# Mutating a minibinder against a tetratricopeptide repeat protein

The target is a tetratricopeptide repeat protein from Alphaproteobacteria.

Target sequence: MKENKLVKVDKLIRERKIDEAQFELSKLGSEFYKNPEYLYLRGKIFYLNKLYYLAIDTLLIALEFEQNNKNYNLIAEIYDVLGNKELSKKFLNFNSRLMAANSLKDELSGIYRKNH

Starting binder sequence: MSDIDEEEEELFKEYFKAIKEAAKKAKNREEGIEIIQELYDKFKDEGNEDFAPDLVAWALMKIAEKLNLDNDDALFLMGNFSDYFKDLKYFKED

Folding the sequences together gives this model.
């Protein structure tokens, strides 16, 4: 049931119905605030509204709860839009190296602190 | 439960309408900050602080849209609220 609500939000985003996606996302309540899929969708909505650094912050928080290739890919895309090719490549490399949880966790903590 | 859900739906519609109207008043990014702060205070005073982070996110998006903010302006607006989202929305204790 709750997962159906997130699927609905994702579908609305794919259909470019961003206001409706935000409305449906906002109704999910505080139990979703640590859910990695919720955070990914929130970050994507921020990105589509050109709030690039808020999107990156949200996606980095999602990675603290669950390592996920789509979050790394979206962060890399956002840095590319911002013209930061170095950080874009760095996040694509994290996507490639998602096999070592401890190493990845240490790198994420360092990147998160640096970007704040 | 269904009565509660309908009440929440109507509450969100009213808040989203208020956010849209308030966003129309923003002439620049500095006014946008003031408008978001006032909306946040209103949502908290009305006992809806559990939803205030989401409503602030909505206000940010509507103001950015209204002002056609570029990356530097969006960074300025975002920077005034980034700690806000960390403390209230994404790191809330269970």
């Amino acid at each position: 049931m709750k997962e159906n609500k997130l699927v609905k939000v994702d579908k609305l985003i794919r259909e470019r119905k961003i206001d409706e996606a935000q409305f449906e996302l906002s109704k999910l309540g505080s139990e979703f605030y640590k859910n990695p899929e919720y955070l990914y969708l929130r970050g994507k909505i921020f990105y589509l509204n050109k709030l690039y650094y808020l999107a990156i912050d949200t996606l980095l928080i999602a990675l603290e709860f669950e390592q996920n290739n789509k979050n790394y890919n979206l962060i890399a895309e956002i840095y590319d839009v911002l013209g930061n090719k170095e950080l874009s490549k760095k996040f694509l490399n994290f996507n490639s190296r998602l096999m070592a949880a401890n190493s990845l966790k240490d790198e994420l903590s360092g990147i998160y602190r640096k970007n704040h | 439960m269904s009565d509660i859900d309908e009440e929440e739906e109507e509450l969100f519609k009213e808040y989203f309408k208020a956010i849209k109207e308030a966003a129309k008043k923003a002439k620049n990014r500095e006014e946008g900050i003031e408008i978001i702060q006032e909306l946040y205070d209103k949502f908290k005073d009305e006992g809806n602080e559990d939803f205030a982070p989401d409503l602030v996110a909505w206000a940010l998006m509507k103001i950015a849209e209204k002002l056609n903010l570029d990356n530097d302006d969006a960074l300025f607006l975002m920077g005034n609220f980034s700690d806000y989202f960390k403390d209230l929305k994404y790191f809330k204790e269970d």

All structures and outcomes here are computed predictions, not experimental measurements.

## 1. A74M

Binder A74 sits in helix 4 of the starting design, our first template, which has no reliable docked position and so no assignable contacts. The predicted effect of A74M on binding is detrimental. The mutant cannot be placed reliably either, leaving the loss unexplained.

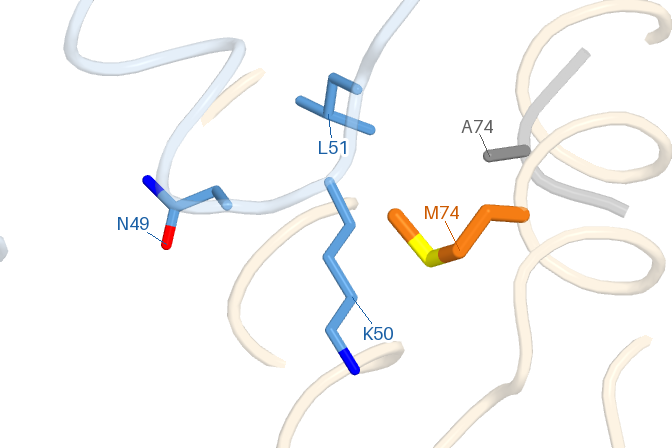
A74M near target N49, K50 and L51, with the old side chain gray, the new one orange and target residues blue. Dashes in these pictures mark polar contacts in a single prediction; some don't hold up in repeat predictions, and the text doesn't count them.

## 2. E9K

Binder E9 lies in helix 1, its partners likewise unknown. With E9K, the binder's modelled hold on the target loosens. Docking remains uncertain, so no contact explains the cost of reversing this charge, and the template stays.

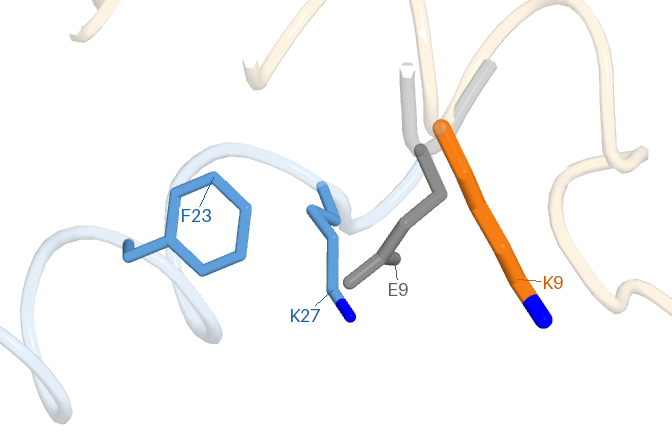
E9K near target F23 and K27.

## 3. F16Y

Binder F16, also in helix 1 and without known partners, receives a hydroxyl. The binding outlook for F16Y is computed to be positive, and the mutant becomes the template. The binder now docks convincingly, with Y16 against target F23. Tyrosine may suit this spot by combining an aromatic ring with a polar tip, though there is no earlier pose to compare.

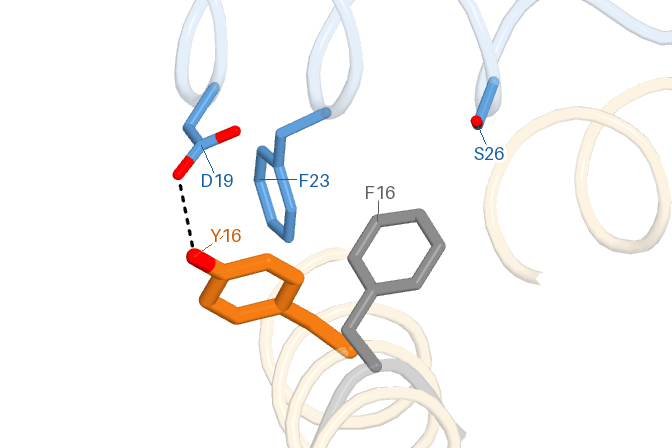
F16Y near target D19, F23 and S26.

## 4. F51Y

Binder F51, in helix 3, rests on target K27 and G29. My read of the prediction for F51Y is a probable gain in affinity, and the mutation is kept. Y51 retains both contacts and hydrogen-bonds through its backbone to target Y33, while binder L75 reaches target I111. Neither new contact uses the hydroxyl, so the benefit may come from subtly better seating.

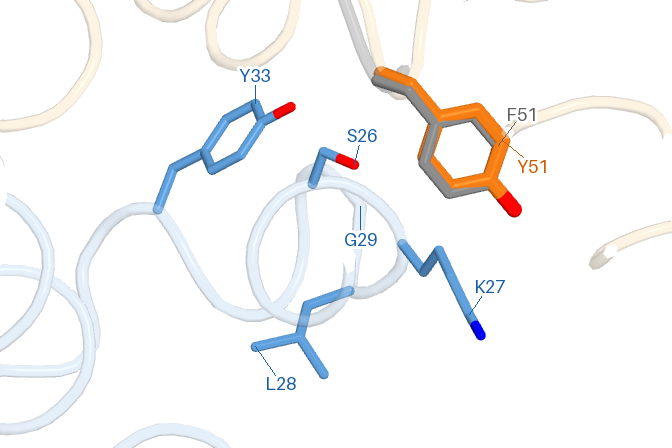
F51Y near target K27, G29 and Y33, with the old binder overlaid on the new pose.

## 5. E9V+N71W

Binder E9 touches target F23 and forms a salt bridge with K27, close to the like-charged E24. Binder N71, in helix 4, lies against target Y52 and Y53 and hydrogen-bonds to the Y52 backbone. Against the target, E9V+N71W is predicted to perform far worse than the template. Reliable docking disappears. Valine cannot form the salt bridge and tryptophan may be too bulky for asparagine's place, so either could be responsible.

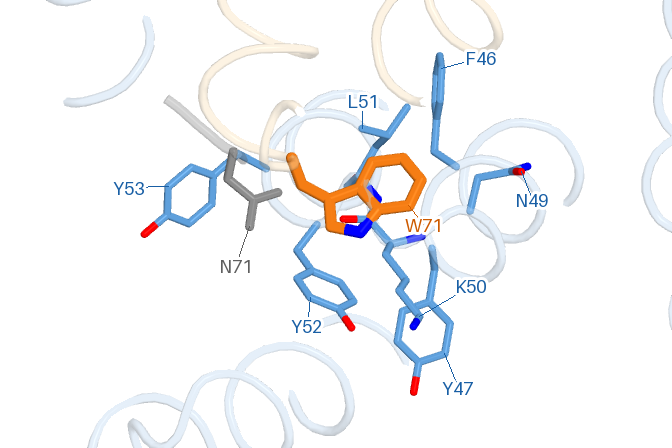
N71W overlaid on the earlier pose, near target L51, Y52 and Y53.

## 6. E9L+L88M

Binder E9 pairs with target K27, while binder L88, in a loop, touches target Y33. Given E9L+L88M, binding is expected to be greatly diminished. No trustworthy pose remains. Losing the salt bridge is again a plausible cause, but the loop mutation may contribute.

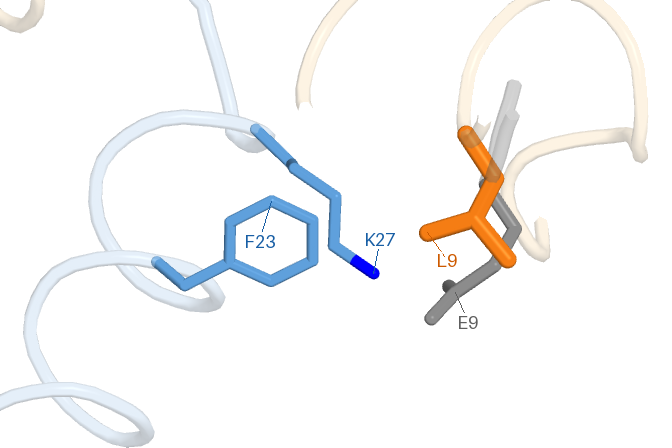
E9L near target F23 and K27.

## 7. A74I+G79Q

In binder helix 4, A74 grazes target L51 and L54, and the backbone of binder G79 hydrogen-bonds to target H116. The computed effect of A74I+G79Q on binding is severely detrimental. The mutant finds no convincing position. Both side chains grow, suggesting crowding, which would also fit A74M, although their separate effects here are unknown.

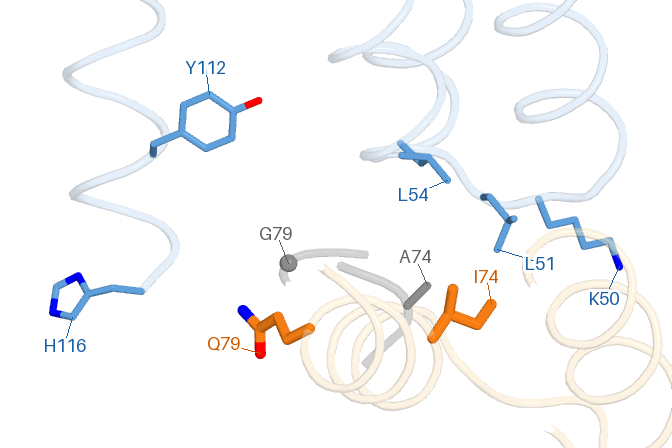
A74I+G79Q near target L51, L54, Y112 and H116.

## 8. F12I

Binder F12, in helix 1, spans target F23, S26 and K27. With F12I, the predicted hold on the target loosens sharply. I12 reaches only target F23. Binder E9 now leans on target K27 and escapes target E24, but this does not compensate. A short, branched side chain probably cannot cover the same surface as a flat ring.

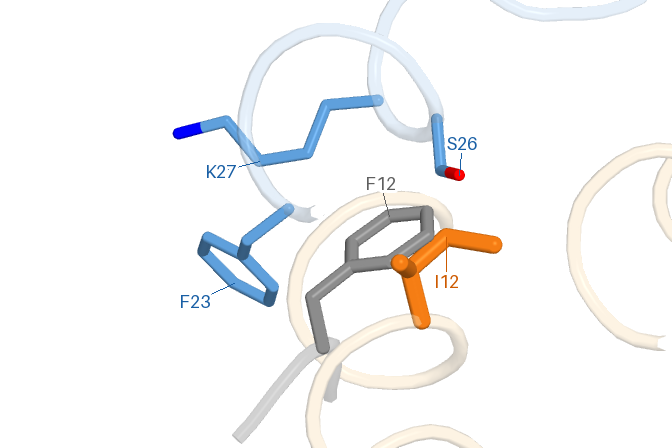
F12I near target F23, S26 and K27.

## 9. M61T+A64V

In binder helix 3, M61 nestles among target Q22, I45, F46 and L51, and binder A64 also meets target L51. The modelled binding outlook for M61T+A64V is strongly negative. T61 hydrogen-bonds to target Q22 and touches N49 and L51, but loses I45 and F46. Binder V64 keeps alanine's partner. Lost hydrophobic reach at position 61 is a likely cause, though neither mutation is tested alone.

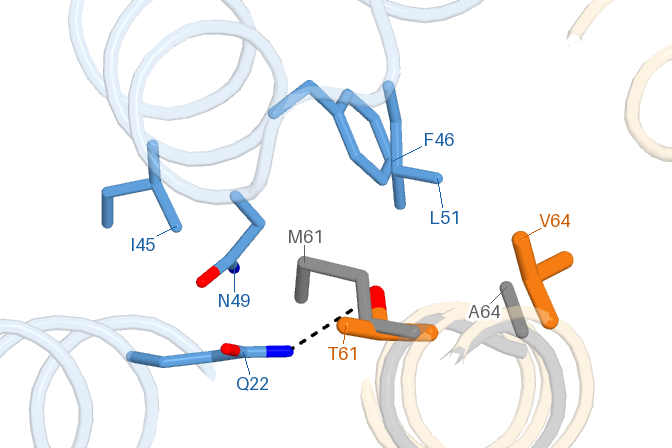
M61T+A64V near target Q22, I45, F46, N49 and L51.

## 10. F12Y

Binder F12, lying across target F23, S26 and K27, receives a hydroxyl. My read of the prediction for F12Y is probably a large loss in affinity. The binder no longer docks dependably. The site may lack room or a partner for the hydroxyl, so a swap that helps at binder positions 16 and 51 does not transfer here.

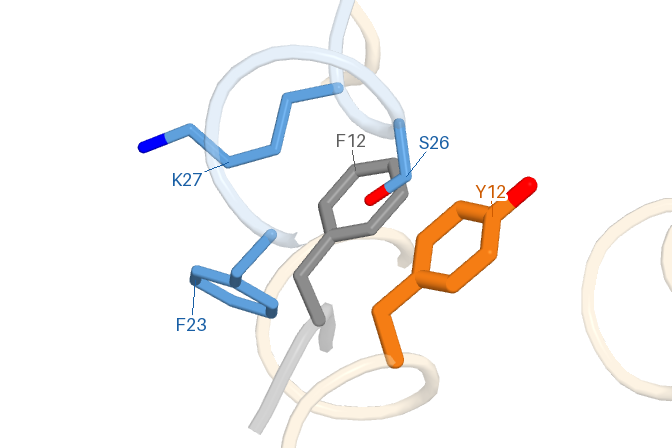
F12Y near target F23, S26 and K27.

## 11. F12L+K13R

Binder F12 and its helix 1 neighbor K13 both touch target F23. Against the target, F12L+K13R is predicted to perform worse than the template. L12 keeps target F23 and K27, and R13 keeps target F23, but binder L12 and W58 both lose target S26. Binder D3 gains a salt bridge to target K5, and binder I4 meets target K27. Leucine may replace the ring only partly, though K13R clouds the comparison.

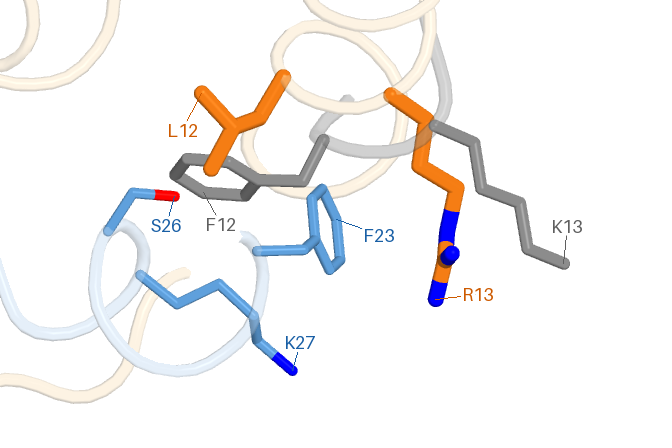
F12L+K13R near target F23, S26 and K27.

## 12. E9K

In the present template, binder E9 touches target F23 and sits near both the acidic E24 and its salt-bridge partner K27. Given E9K, binding is expected to be much diminished. Docking becomes unreliable. Lysine might have paired with target E24, but this single mutation suggests that complementing target K27 matters more.

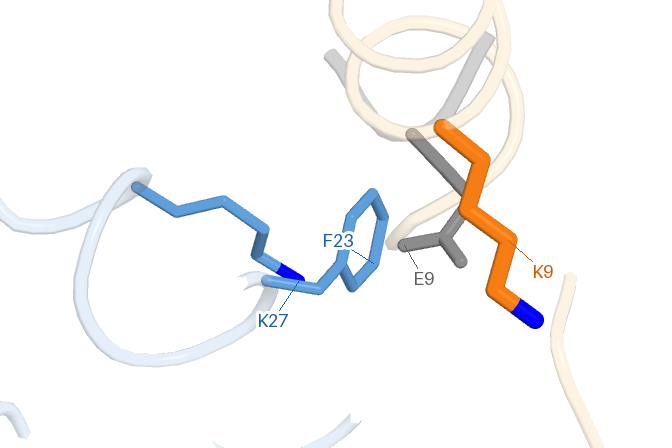
E9K beside target F23 and K27.

## 13. D72E+E93L

Binder D72, in helix 4, brushes target Y53, and binder E93, in the terminal loop, only just reaches target K34. The predicted effect of D72E+E93L on binding is favorable, and both mutations join the template.

Neither new residue makes a lasting target contact, but the pose shifts. Binder L75 and L88 gain target L54, and binder D87 forms a salt bridge with target R42. Binder D54, L75 and M78 lose target Y33, I111 and Y112, respectively. The benefit appears indirect and cannot be assigned to either mutation.

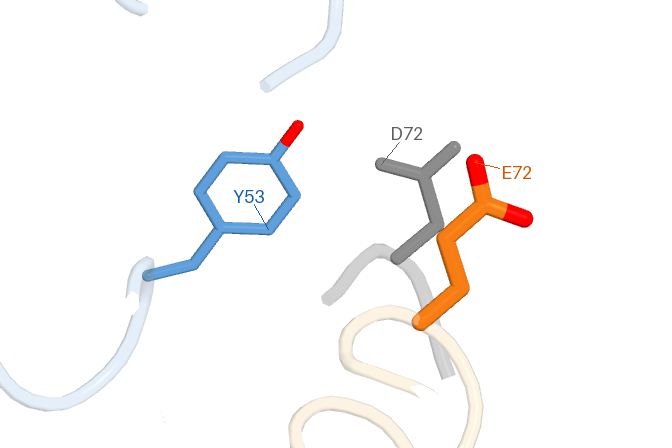
D72E near target Y53.

## 14. F12I+K89P

Binder F12 still covers target F23, S26 and K27. Binder loop residue K89 lies along target I61, forms a salt bridge with E64 and hydrogen-bonds through its backbone to D57. With F12I+K89P, the modelled hold loosens.

I12 keeps only target F23, and P89 meets target Y33 and L39 in a shifted pose. Binder Y16 and D54 gain hydrogen bonds to target Q22, but the bridge from binder D87 to target R42 breaks. Proline has neither a charge nor a backbone NH, which may displace the loop, although F12I is already costly alone.

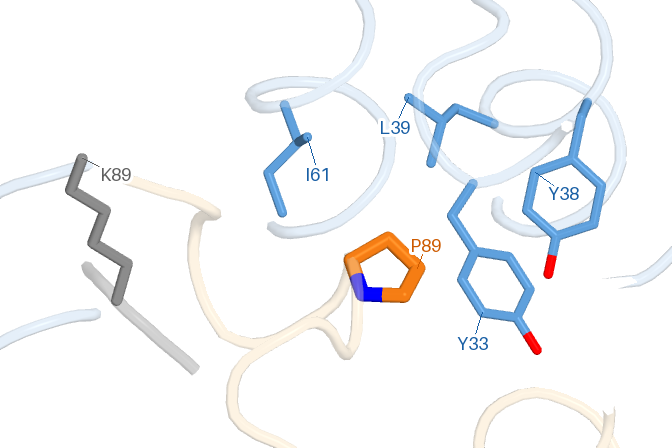
K89P near target Y33, L39 and I61, with the old binder overlaid on the new pose.

## 15. N71Y+A74D

Binder N71 hydrogen-bonds to the backbone of target Y52 and Y53, while binder A74 skims target L51 and L54. The computed binding outlook for N71Y+A74D is strongly negative. Y71 touches target Y53 and L82, and D74 takes over the backbone bonds. Binder L75 loses target L54, and binder D87 its bridge to target R42. Extra bulk at 71 or a charge beside the target leucines could each be responsible.

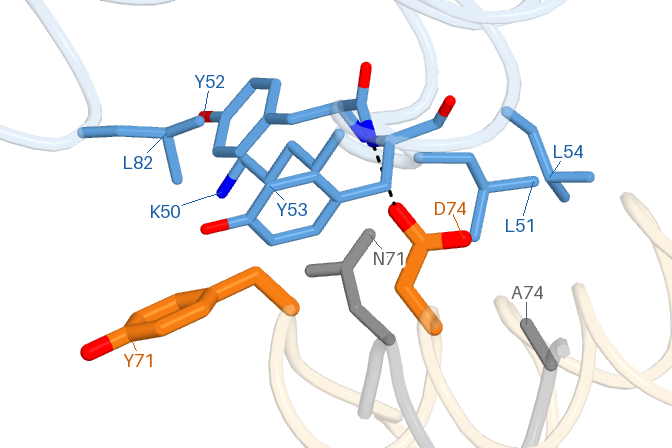
N71Y+A74D near target L51, Y52, Y53, L54 and L82.

## 16. D54L+D94E

Binder D54, in helix 3, touches target S26 and hydrogen-bonds to Y38, while the binder's terminal D94 pairs with target R113. My read of the prediction for D54L+D94E is probably a large drop in affinity. No dependable pose survives. Leucine's side chain cannot hydrogen-bond, making it the likelier culprit, but the conservative D94E is not cleared.

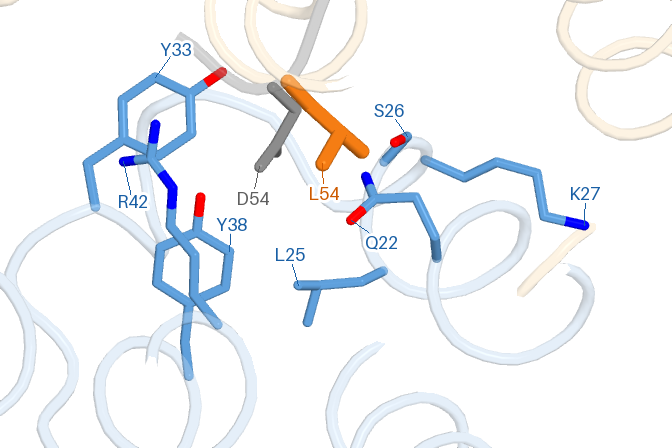
D54L overlaid on the earlier pose, near target S26, Y38 and R42.

## 17. E9W+K13T

Binder E9 and K13 both rest on target F23, and E9 bridges to target K27. Against the target, E9W+K13T is predicted to perform far worse than the template. The mutant cannot be placed with confidence. This again fits a need for negative charge at position 9, though the shorter threonine may also cost packing.

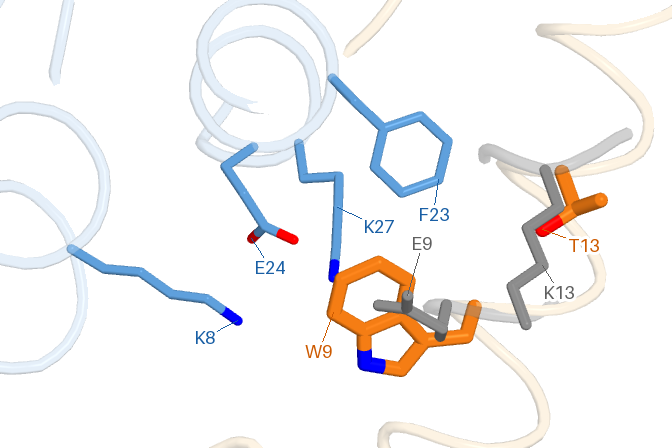
E9W+K13T near target F23, E24 and K27.

## 18. D54N+M61Q

Binder D54 hydrogen-bonds to target Y38, and binder M61 contacts target Q22, I45, F46 and N49. Given D54N+M61Q, binding is expected to be greatly diminished.

N54 keeps its bond and adds others to target R42 and the backbone of L25 and L28. Q61 bonds to target Q22 and touches F46 and L51, but loses I45 and N49. The pose shifts, breaking the links from binder D87 and K89 to target R42 and D57. The extra hydrogen bonds apparently cannot repay the lost charge, hydrophobic packing or loop contacts.

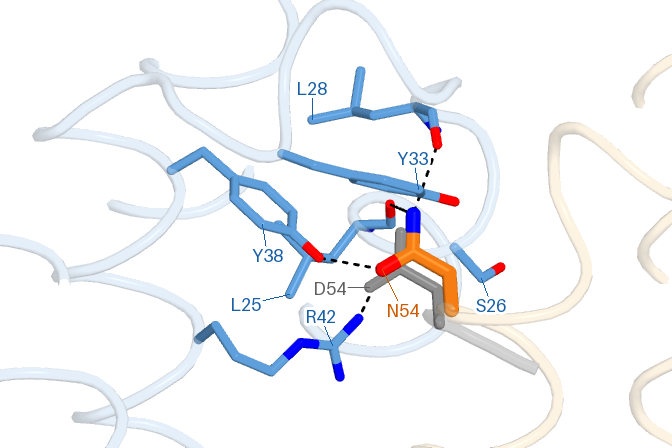
D54N near target L25, L28, Y38 and R42.

## 19. S2K+L60V

Binder S2, in the opening loop, has no persistent partner, and binder L60, in helix 3, presses on target L54. The predicted effect of S2K+L60V on binding is favorable, and both mutations are kept. K2 stays free, while V60 only grazes target L54. Binder D87 adds packing against target R42, and binder L88 leaves target L54. These contacts do not readily explain the gain.

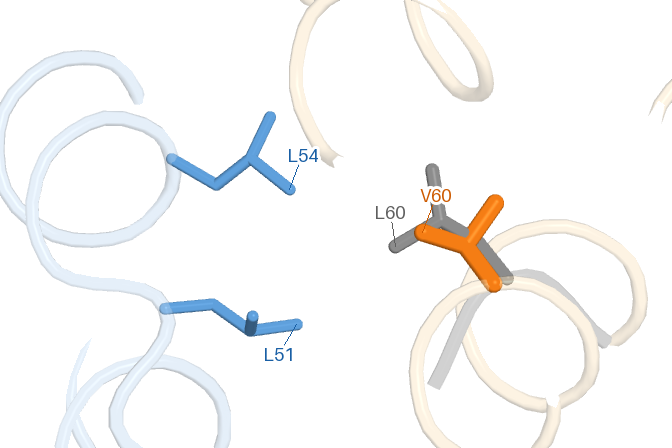
Binder L60V near target L51 and L54.

## What this target wants from a binder

The best design carries S2K+F16Y+F51Y+L60V+D72E+E93L and is predicted to bind far better than the start, with a confidently modelled interface.

Final binder sequence: MKDIDEEEEELFKEYYKAIKEAAKKAKNREEGIEIIQELYDKFKDEGNEDYAPDLVAWAVMKIAEKLNLDNEDALFLMGNFSDYFKDLKYFKLD

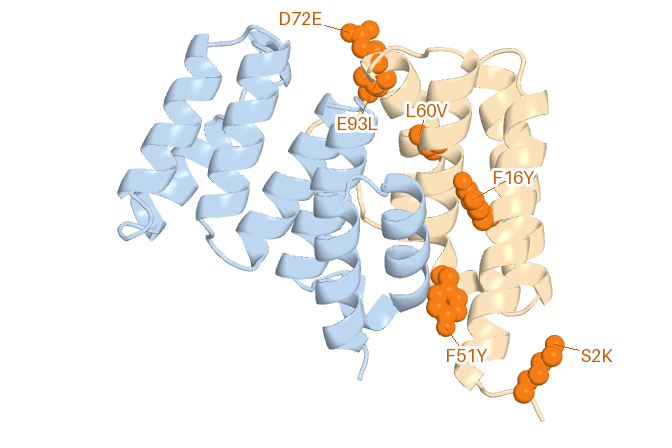
The final complex, with the target pale blue, the binder pale orange and side chains that differ from the start as orange spheres.

In binder helix 1, the predictions favor an acid at 9 for target K27, phenylalanine at 12 across target F23, S26 and K27, and tyrosine at 16, which ends up hydrogen-bonded to target D19. In helix 3, they favor tyrosine at 51 beside target K27 and G29. Single mutations support all four choices.

Paired mutations suggest, less firmly, aspartate at binder 54 for target Y38 and R42, and a long hydrophobic side chain at 61 for target I45, F46 and L51. They also point to asparagine at 71 for the backbone of target Y52 and Y53, and a small residue at 74. In the final model, binder L75 and M78 cover target L54, binder D87 pairs with target R42, and the backbone of binder K89, Y90 and F91 grips target D57.

The predictions argue against removing the charge at binder 9 or 54, altering the ring at 12, making 61 short or polar, and enlarging 71 or 74. Proline at 89 is also suspect. They give little reason to trade existing packing and salt bridges for extra hydrogen bonds.